A tyrosine on one of the target's helices stood out in the binding site, with side chains from all three helices of the starting minibinder gathered around its ring. The target was a transglycosylase SLT domain-containing protein from Cupriavidus, and the binder was 65 residues long. Nothing was measured at the bench: all structures and binding outcomes were computed.

Target sequence: MRVRLGKLLGAAAIAGMGSVASASDDAELAQCFAATEIEYQVPSCILRGIHQVESSGSKSTTMVSRPNRNGSRDYGIMQLNDFWIRVFQRNFGITAQQIVQDRCLAIRGAGYVLRYEINRARDFWTGVARYHNPDPVIGYGYVLRVADAARRFGCQIK

Starting binder: MKTQKEFFLEFAKDKGVSKKDAEEVFDKLYNSEDQEFTEEERKLLIKVYHEFMKWLKENGYTFKY

The two are predicted to dock like this:
């Protein structure tokens, strides 16, 4: 399905609503995480952990990384790589600009990627590591940080 | 109940790594995307990584596919 209509980002609407706008912005993202959990059967607390690790919990509508070592970039608050942007564009008509500007779409895209990586790895935590990087040392550090962040969002991780 | 840091320290101790050295390696792993590891540190980390994934699955958190 092509997602061509950019949702107007809540940031603009939220800025116009004072303190209610701030609470609405947080509530909007929480709803996006919850909806993504249902759609892709991945825990929202893990997605929120990834959000925290990837962008420090950013609410930005302009985030694009500097180039990675291989020249690719990561897009939006969930830092989705060019590889996945090409997949989203080819299969769904979703552009890099949409992923950057539409935070809920970015969260949904991260759910897609996380589910894909879990299925490919046939292991939940290996899938979480591979969301970020296939190298086991980089992946290990990533899982440690995501697990710690996810505990703060209610995941039952010891 | 073991934390993920305690898991690492216990594994490292079993491999003959001092507590001080193990804590430094763990802190480096946790806090840095850009830090380099020695070949011996990397060998240890890869071994712990595989056992840690098993431990998380068994003791940490379980999700449906």

That tyrosine was target Y140, which shared its helix with the nonpolar V137 and L144 and the charged R145 and D148. Each candidate was compared with the parent sequence, the best design up to that point, and its substitutions were carried forward only if it improved on that parent.

## Candidate 1: Y30L/E33S

Binder Y30 had rested against target L144, R145 and D148 and hydrogen-bonded to D148, while binder E33, also in helix 2, grazed R145. When Y30L/E33S was tried, predicted binding dropped. L30 kept the L144 contact and a backbone hydrogen bond to R145, but binder Q4 lost its hydrogen bonds to L144 and D148. Leaving target D148 without these partners was a plausible cost.

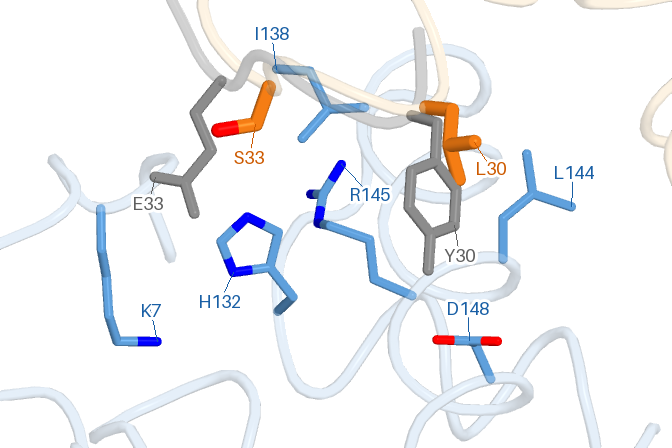
Y30L/E33S, with old side chains in gray, new ones in orange, and target residues including I138, L144, R145 and D148 in blue. Only one of the repeated predictions is pictured each time, with dashes for its possible hydrogen bonds; some don't hold up in repeat predictions, and the text doesn't count them.

## Candidate 2: Y30Q/K64T

The same tyrosine was replaced along with binder K64, a strand residue that skimmed target Q41. With Y30Q/K64T, the modelled complex seemed more loosely bound. Q30 scarcely reached target R145, T64 had no stable contact, and binder Q4 again lost its hydrogen bonds. Although polar, glutamine apparently replaced neither the ring's packing nor its bond to D148.

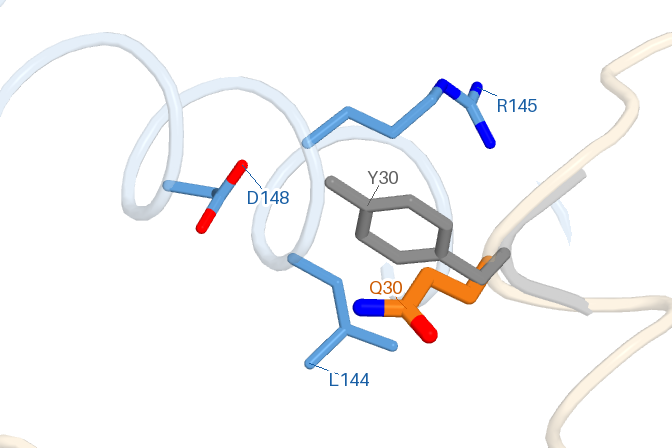
Y30Q beside target L144, R145 and D148.

## Candidate 3: Q4M/Y30R

The binder was altered by Q4M/Y30R, removing two residues that had each touched target L144 and hydrogen-bonded to D148. Its predicted grip tightened, and this became the parent sequence. M4, in helix 1, lay against target L144 and A147, while R30 touched L144. Methionine probably suited that nonpolar patch, although neither substitution was tested alone.

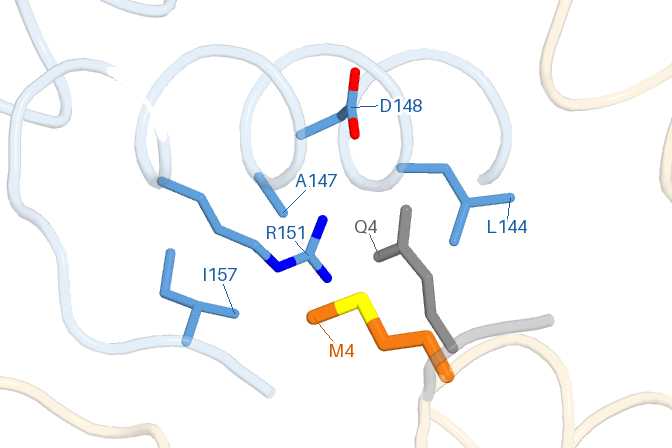
Q4M among target L144, A147, D148, R151 and I157.

## Candidate 4: D21E/F37L/M53R

In the binder, D21 had no stable target contact, loop residue F37 touched target V137, and M53 in helix 3 met target W125 and V143. Judged against the parent sequence, the variant's computed hold was far looser. E21 stayed off the interface, L37 only brushed V137, and R53 made a salt bridge to target D123 and a hydrogen bond to T126. Thinner packing around V137 may have outweighed those new bonds.

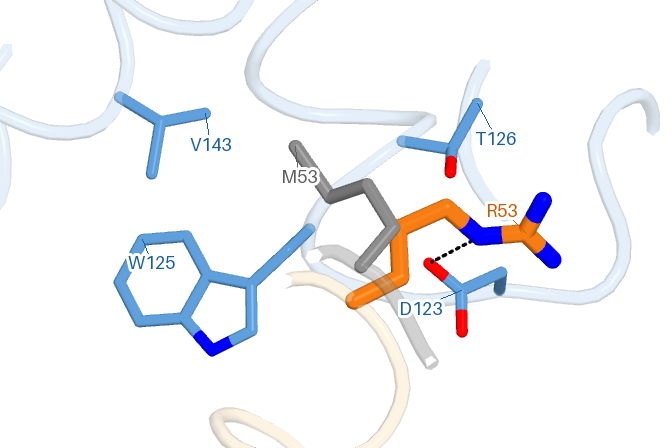
M53R with target D123, W125, T126 and V143.

## Candidate 5: R42K/I46V/F52Y

All three substitutions fell in binder helix 3. R42 had paired with target D135 and touched V137, binder I46 met target P136, and F52 met target Y140 and V143. According to the prediction, the trio made the binder much worse at holding the target. V46 retained P136, but K42 lost the salt bridge and Y52 lost V143. Either loss could have mattered, and positive charge alone had not preserved the bridge.

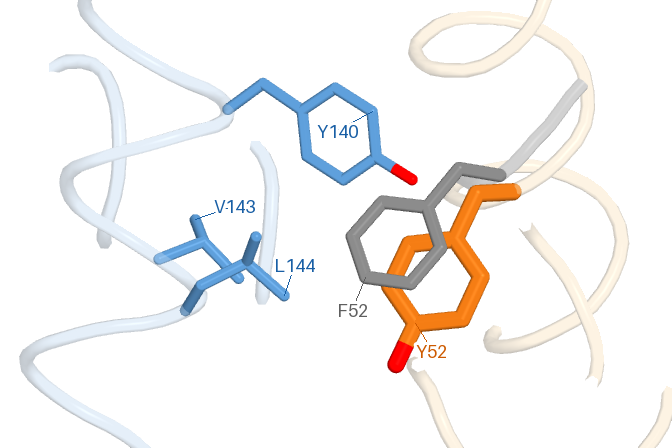
F52Y near target Y140, V143 and L144.

## Candidate 6: F7L/M53R/F63L

Binder F7 in helix 1 had no lasting contact, M53 lay on target W125 and V143, and the strand's F63 sat among target P43, I46, F124, C155 and I157. F7L/M53R/F63L sent predicted binding up, and all three substitutions entered the parent sequence.

The binder shifted on the target. L7 reached target I157, R53 paired with D123 while leaning on W125, and L63 nestled among target I46, F124, W125, C155 and I157. Binder M1 and M4 gained backbone hydrogen bonds to target R151 and D148, respectively, while binder F8 and L29 left Y140. Since candidate 4 had also contained M53R, the gain probably reflected the combined refit more than one salt bridge.

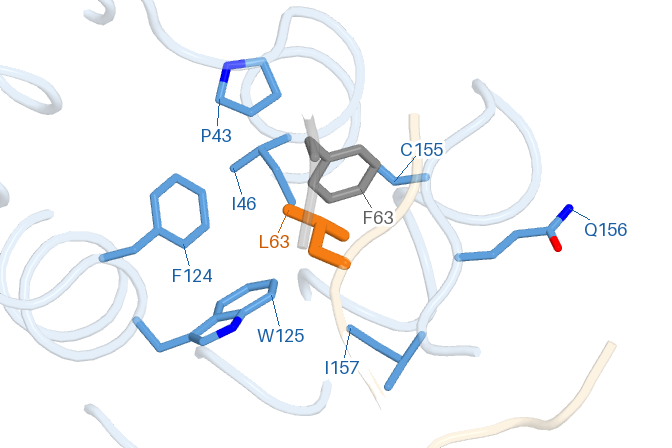
F63L, with the old binder laid onto the new pose, among target residues including I46, F124, W125, C155 and I157.

## Candidate 7: R53Y/L63H

Binder R53 had bridged to target D123, and L63 occupied the nonpolar cluster around target F124. When R53Y/L63H was tried, binding fell steeply in the model. Y53 kept only W125, and H63 only F124 and W125. A polar imidazole was probably a poor match for that cluster, though the change at 53 may have contributed.

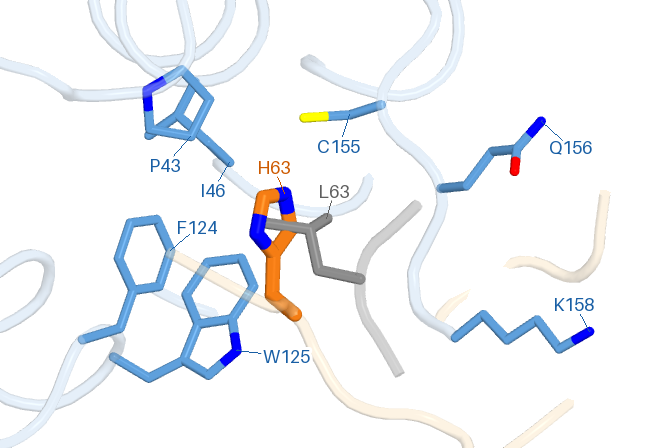
L63H with target residues including I46, F124, W125 and C155.

## Candidate 8: L29V/R42M/F52Y

Binder L29 in helix 2 had packed against target L144, F52 grazed the same leucine, and R42 paired with target D135. With L29V/R42M/F52Y, the predicted complex seemed far more loosely bound. V29 and Y52 both met Y140, while the uncharged M42 kept V137 without the salt bridge. As in candidate 5, the lost bridge and F52Y came together, so either might have been responsible.

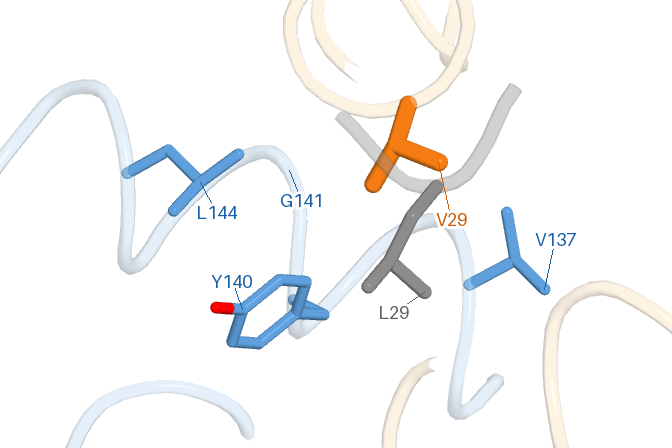
L29V beside target V137, Y140, G141 and L144.

## Candidate 9: M1Q/R53M/L63Y

The binder was altered by M1Q/R53M/L63Y, at positions that had engaged target R151 and Q156, D123 and W125, and the F124 cluster, respectively. Its computed grip loosened. Q1 added a hydrogen bond to the target C155 backbone and M53 kept W125, but Y63 touched only C155. Tyrosine may have been too bulky or polar for the leucine's place.

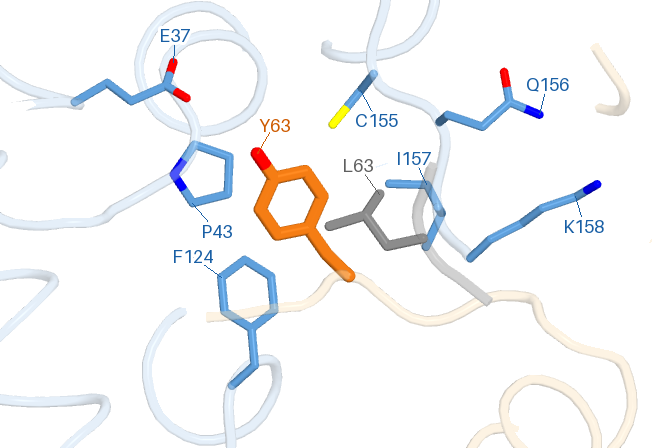
L63Y near target residues including P43, F124, C155 and I157.

## Candidate 10: S32L/E33L

In binder helix 2, S32 had hydrogen-bonded to the backbone of target V137, while E33 bonded to target H132 and formed a salt bridge with R145. Against the parent sequence, the S32L/E33L variant's predicted hold was far looser. The binder could not be placed reliably, so its new contacts were unknown. Leucine side chains cannot make such polar bonds, which offered a likely explanation.

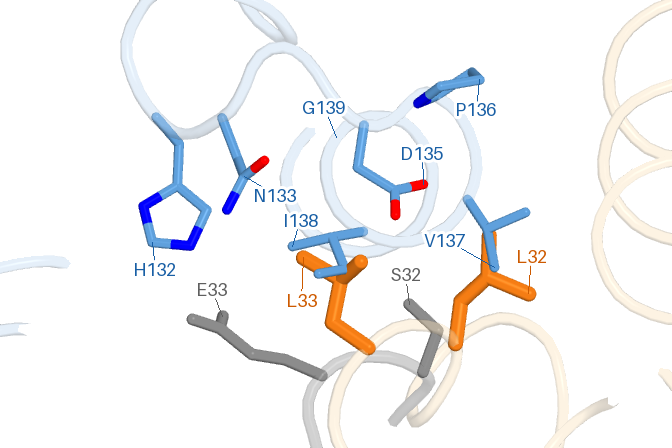
S32L/E33L, laid onto the parent's pose, near target residues including H132, V137 and I138.

## Candidate 11: R30S/I46A/R53I

Binder R30 and R53 had paired with target D148 and D123, and binder I46 covered target P136, V137 and Y140. According to the prediction, R30S/I46A/R53I made the binder worse at holding the target. S30 kept only its backbone bond to R145, A46 touched only Y140, and I53 hardly reached W125. Binder K57 took over the bridge to D123, apparently without offsetting three shortened side chains.

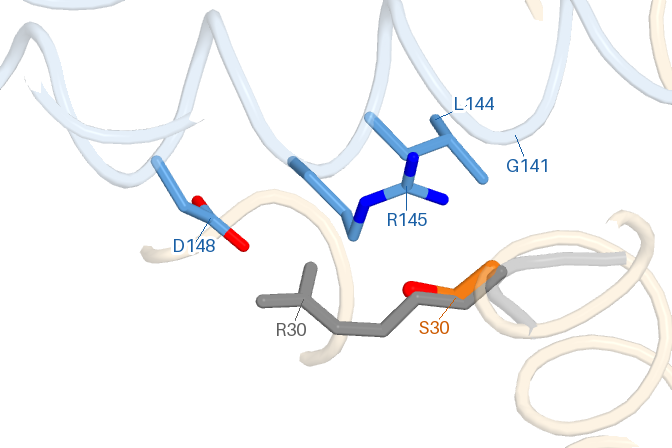
R30S with target G141, L144, R145 and D148.

## Candidate 12: R30E/R42W/Y65I

Binder R30 and R42 had bridged to target D148 and D135, and the terminal Y65 lay on target P43, C45 and C155. R30E/R42W/Y65I took predicted binding far below the parent's. E30 put a negative charge close to D148, W42 exchanged the salt bridge for a hydrogen bond, and I65 lost C155. Repulsion on top of two lost ion pairs probably explained much of the fall.

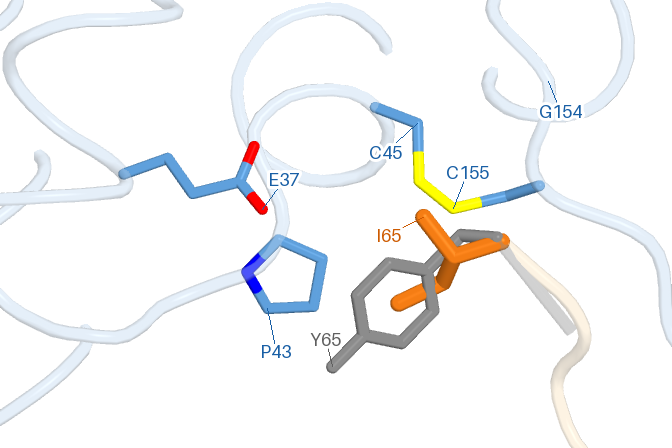
Y65I beside target E37, P43, C45, G154 and C155.

## Candidate 13: H50K/R53M

In binder helix 3, H50 had packed against and hydrogen-bonded to target Y140, and R53 had paired with target D123. When H50K/R53M was tried, modelled binding held about steady, and the parent sequence stayed. K50 only brushed Y140, M53 kept W125, and binder Y49 gained target V143. The D123 bridge therefore looked dispensable, at least with methionine in that position.

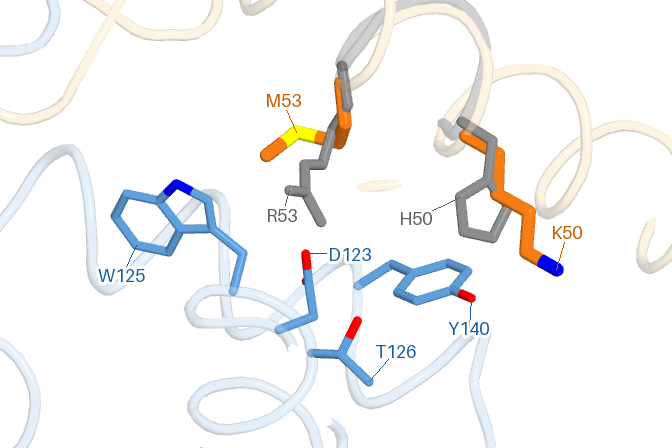
H50K/R53M with target D123, W125, T126 and Y140.

## Candidate 14: M1D/R53Y/Y61F

Binder M1 had a backbone bond to target R151, R53 engaged D123 and W125, and loop residue Y61 lay on target I157 and K158. With M1D/R53Y/Y61F, the computed complex seemed more loosely bound. D1 paired with R151, Y53 kept only W125, and F61 preserved its packing. Binder R30 also lost its bridge to D148, but the contacts singled out no cause.

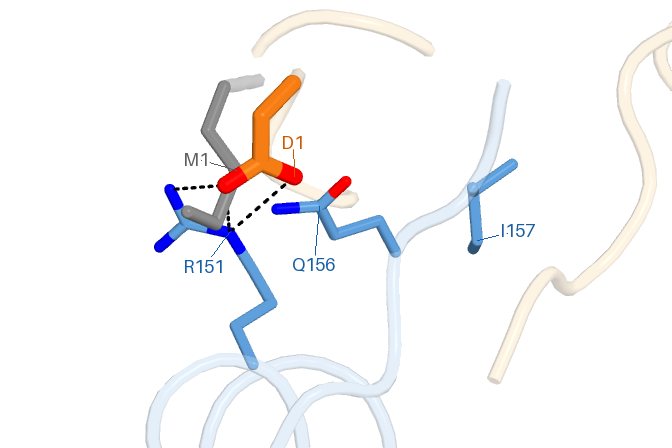
M1D near target R151, Q156 and I157.

## Candidate 15: M4I/I46F

The binder was altered by M4I/I46F. Its M4 had spanned target L144, A147, D148 and I157, and its I46 had covered P136, V137 and Y140. The predicted grip stayed much as it was, and neither substitution was kept. I4 made only glancing contacts, F46 met P136 and Y140, and binder L45 picked up V137. Packing from helix 3 may have balanced the loss at helix 1.

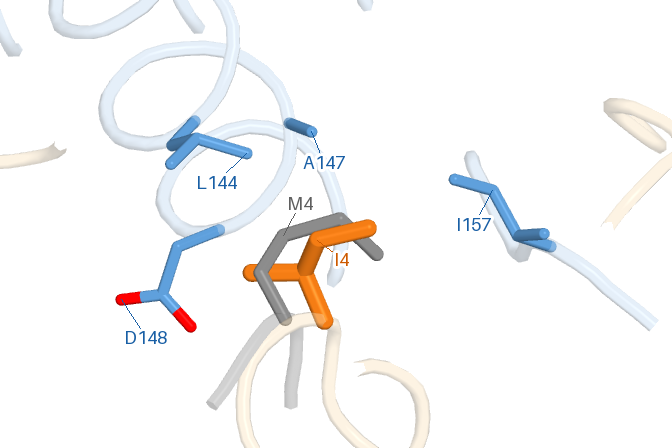
M4I among target L144, A147, D148 and I157.

## Candidate 16: L29F/Y61R/K64L

Binder L29 had touched target L144, Y61 lay on I157 and K158, and K64 was bonded to target Q156 backbone to backbone. Relative to the parent sequence, this variant's modelled hold was far looser. F29 added Y140, R61 traded its packing for a bond to the K158 backbone, and L64 lost the bond to Q156. Frayed strand pairing was one possible cause, and crowding by F29 another.

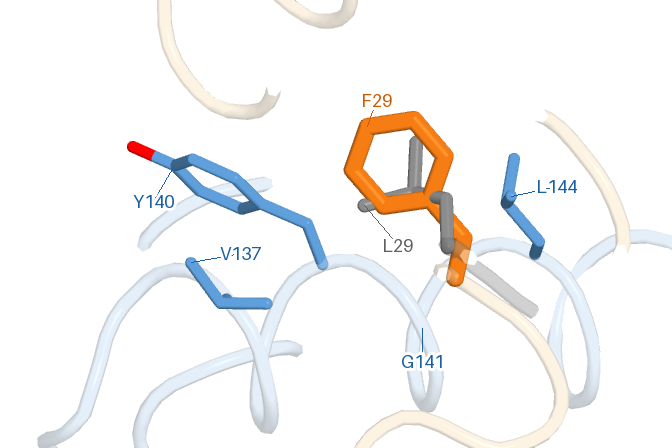
L29F with target V137, Y140, G141 and L144.

## Candidate 17: F26L/Y49L

Binder F26 in helix 2 had rested on target L144, and Y49 in helix 3 on target Y140. According to the prediction, F26L/Y49L made the binder much worse at holding the target. Both leucines kept those partners, so their own contacts did not explain it. Binder M1 and M4 lost their backbone bonds, hinting that one or both rings had helped position the helices.

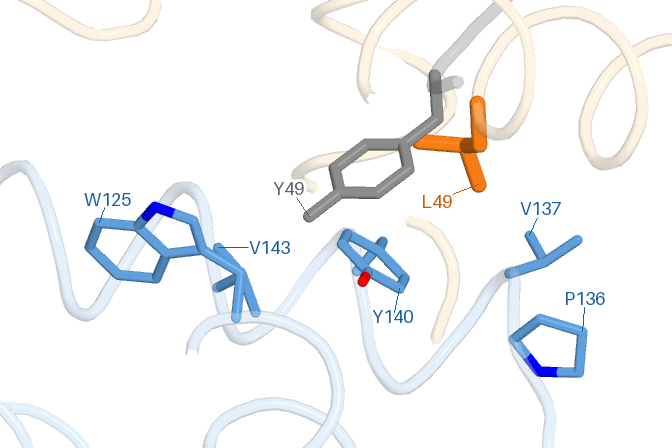
Y49L near target W125, P136, V137, Y140 and V143.

## Candidate 18: R30Y/L44K

Binder R30 had touched target R145 and paired with D148, while L44 in binder helix 3 had no regular target contact. R30Y/L44K left predicted binding roughly flat, and the parent sequence was retained. K44 stayed clear of the target, and Y30 packed against L144 and R145 and hydrogen-bonded to D148. Tyrosine and arginine seemed to be comparable ways of engaging that aspartate.

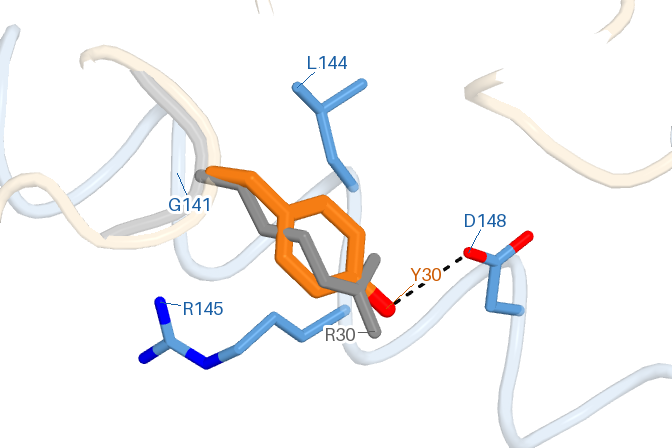
R30Y beside target G141, L144, R145 and D148.

## Candidate 19: G60S/L63Y

Binder G60, in a loop, had grazed target K158, and L63 sat in the F124 cluster. When G60S/L63Y was tried, predicted binding dropped. S60 still grazed K158, while Y63 gained target Q156 but lost target I46 and F124. The same two losses in candidate 9 suggested a poor fit for tyrosine, though replacing glycine could also have strained the loop.

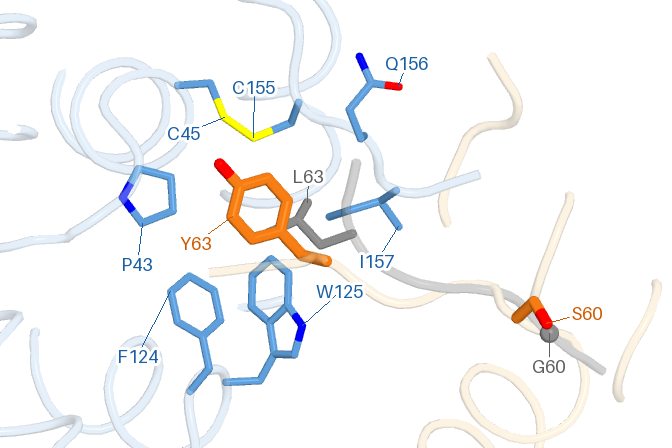
G60S/L63Y with target residues including F124, W125, C155, Q156 and I157.

## What the predictions favored

The best design was candidate 6, carrying Q4M/F7L/Y30R/M53R/F63L relative to the start. It was predicted to bind far better than the starting binder, with a confidently modelled interface.

Final binder: MKTMKELFLEFAKDKGVSKKDAEEVFDKLRNSEDQEFTEEERKLLIKVYHEFRKWLKENGYTLKY

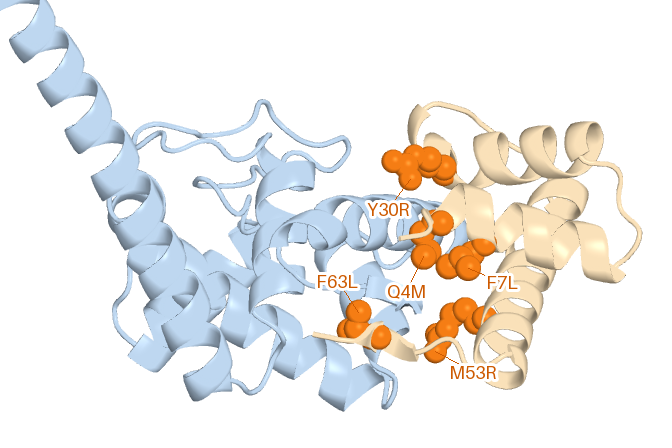
The whole final complex, with the target in pale blue, the binder in pale orange, and side chains that differ from the start as orange spheres.

Because substitutions always came in groups, the preferences at single positions remained inferences. The predictions favored nonpolar packing in two areas. Along the target helix, binder M4, F26 and L29 covered L144, while binder F37, I46 and Y49 covered the stretch from P136 to Y140. In the cluster around target F124 and I157, the best design placed leucines from binder positions 7 and 63. Beside them, binder Y61 and Y65 added aromatic packing, and binder T62 and K64 paired with the backbone of target K158 and Q156.

Around those areas, the predictions favored matched polar partners: arginine at binder 42 for target D135, arginine or tyrosine at 30 for target D148, and serine and glutamate at 32 and 33 for the target's V137 backbone, H132 and R145. Binder position 53 accepted either arginine or methionine, both long and flexible, against target W125.

The changes to avoid, on this computed evidence, were histidine or tyrosine at binder 63, an acid facing target D148, leucines in place of the polar pair at 32 and 33, any of the tested replacements for R42, and shrinking the rings at binder 26, 37 and 49 to leucine.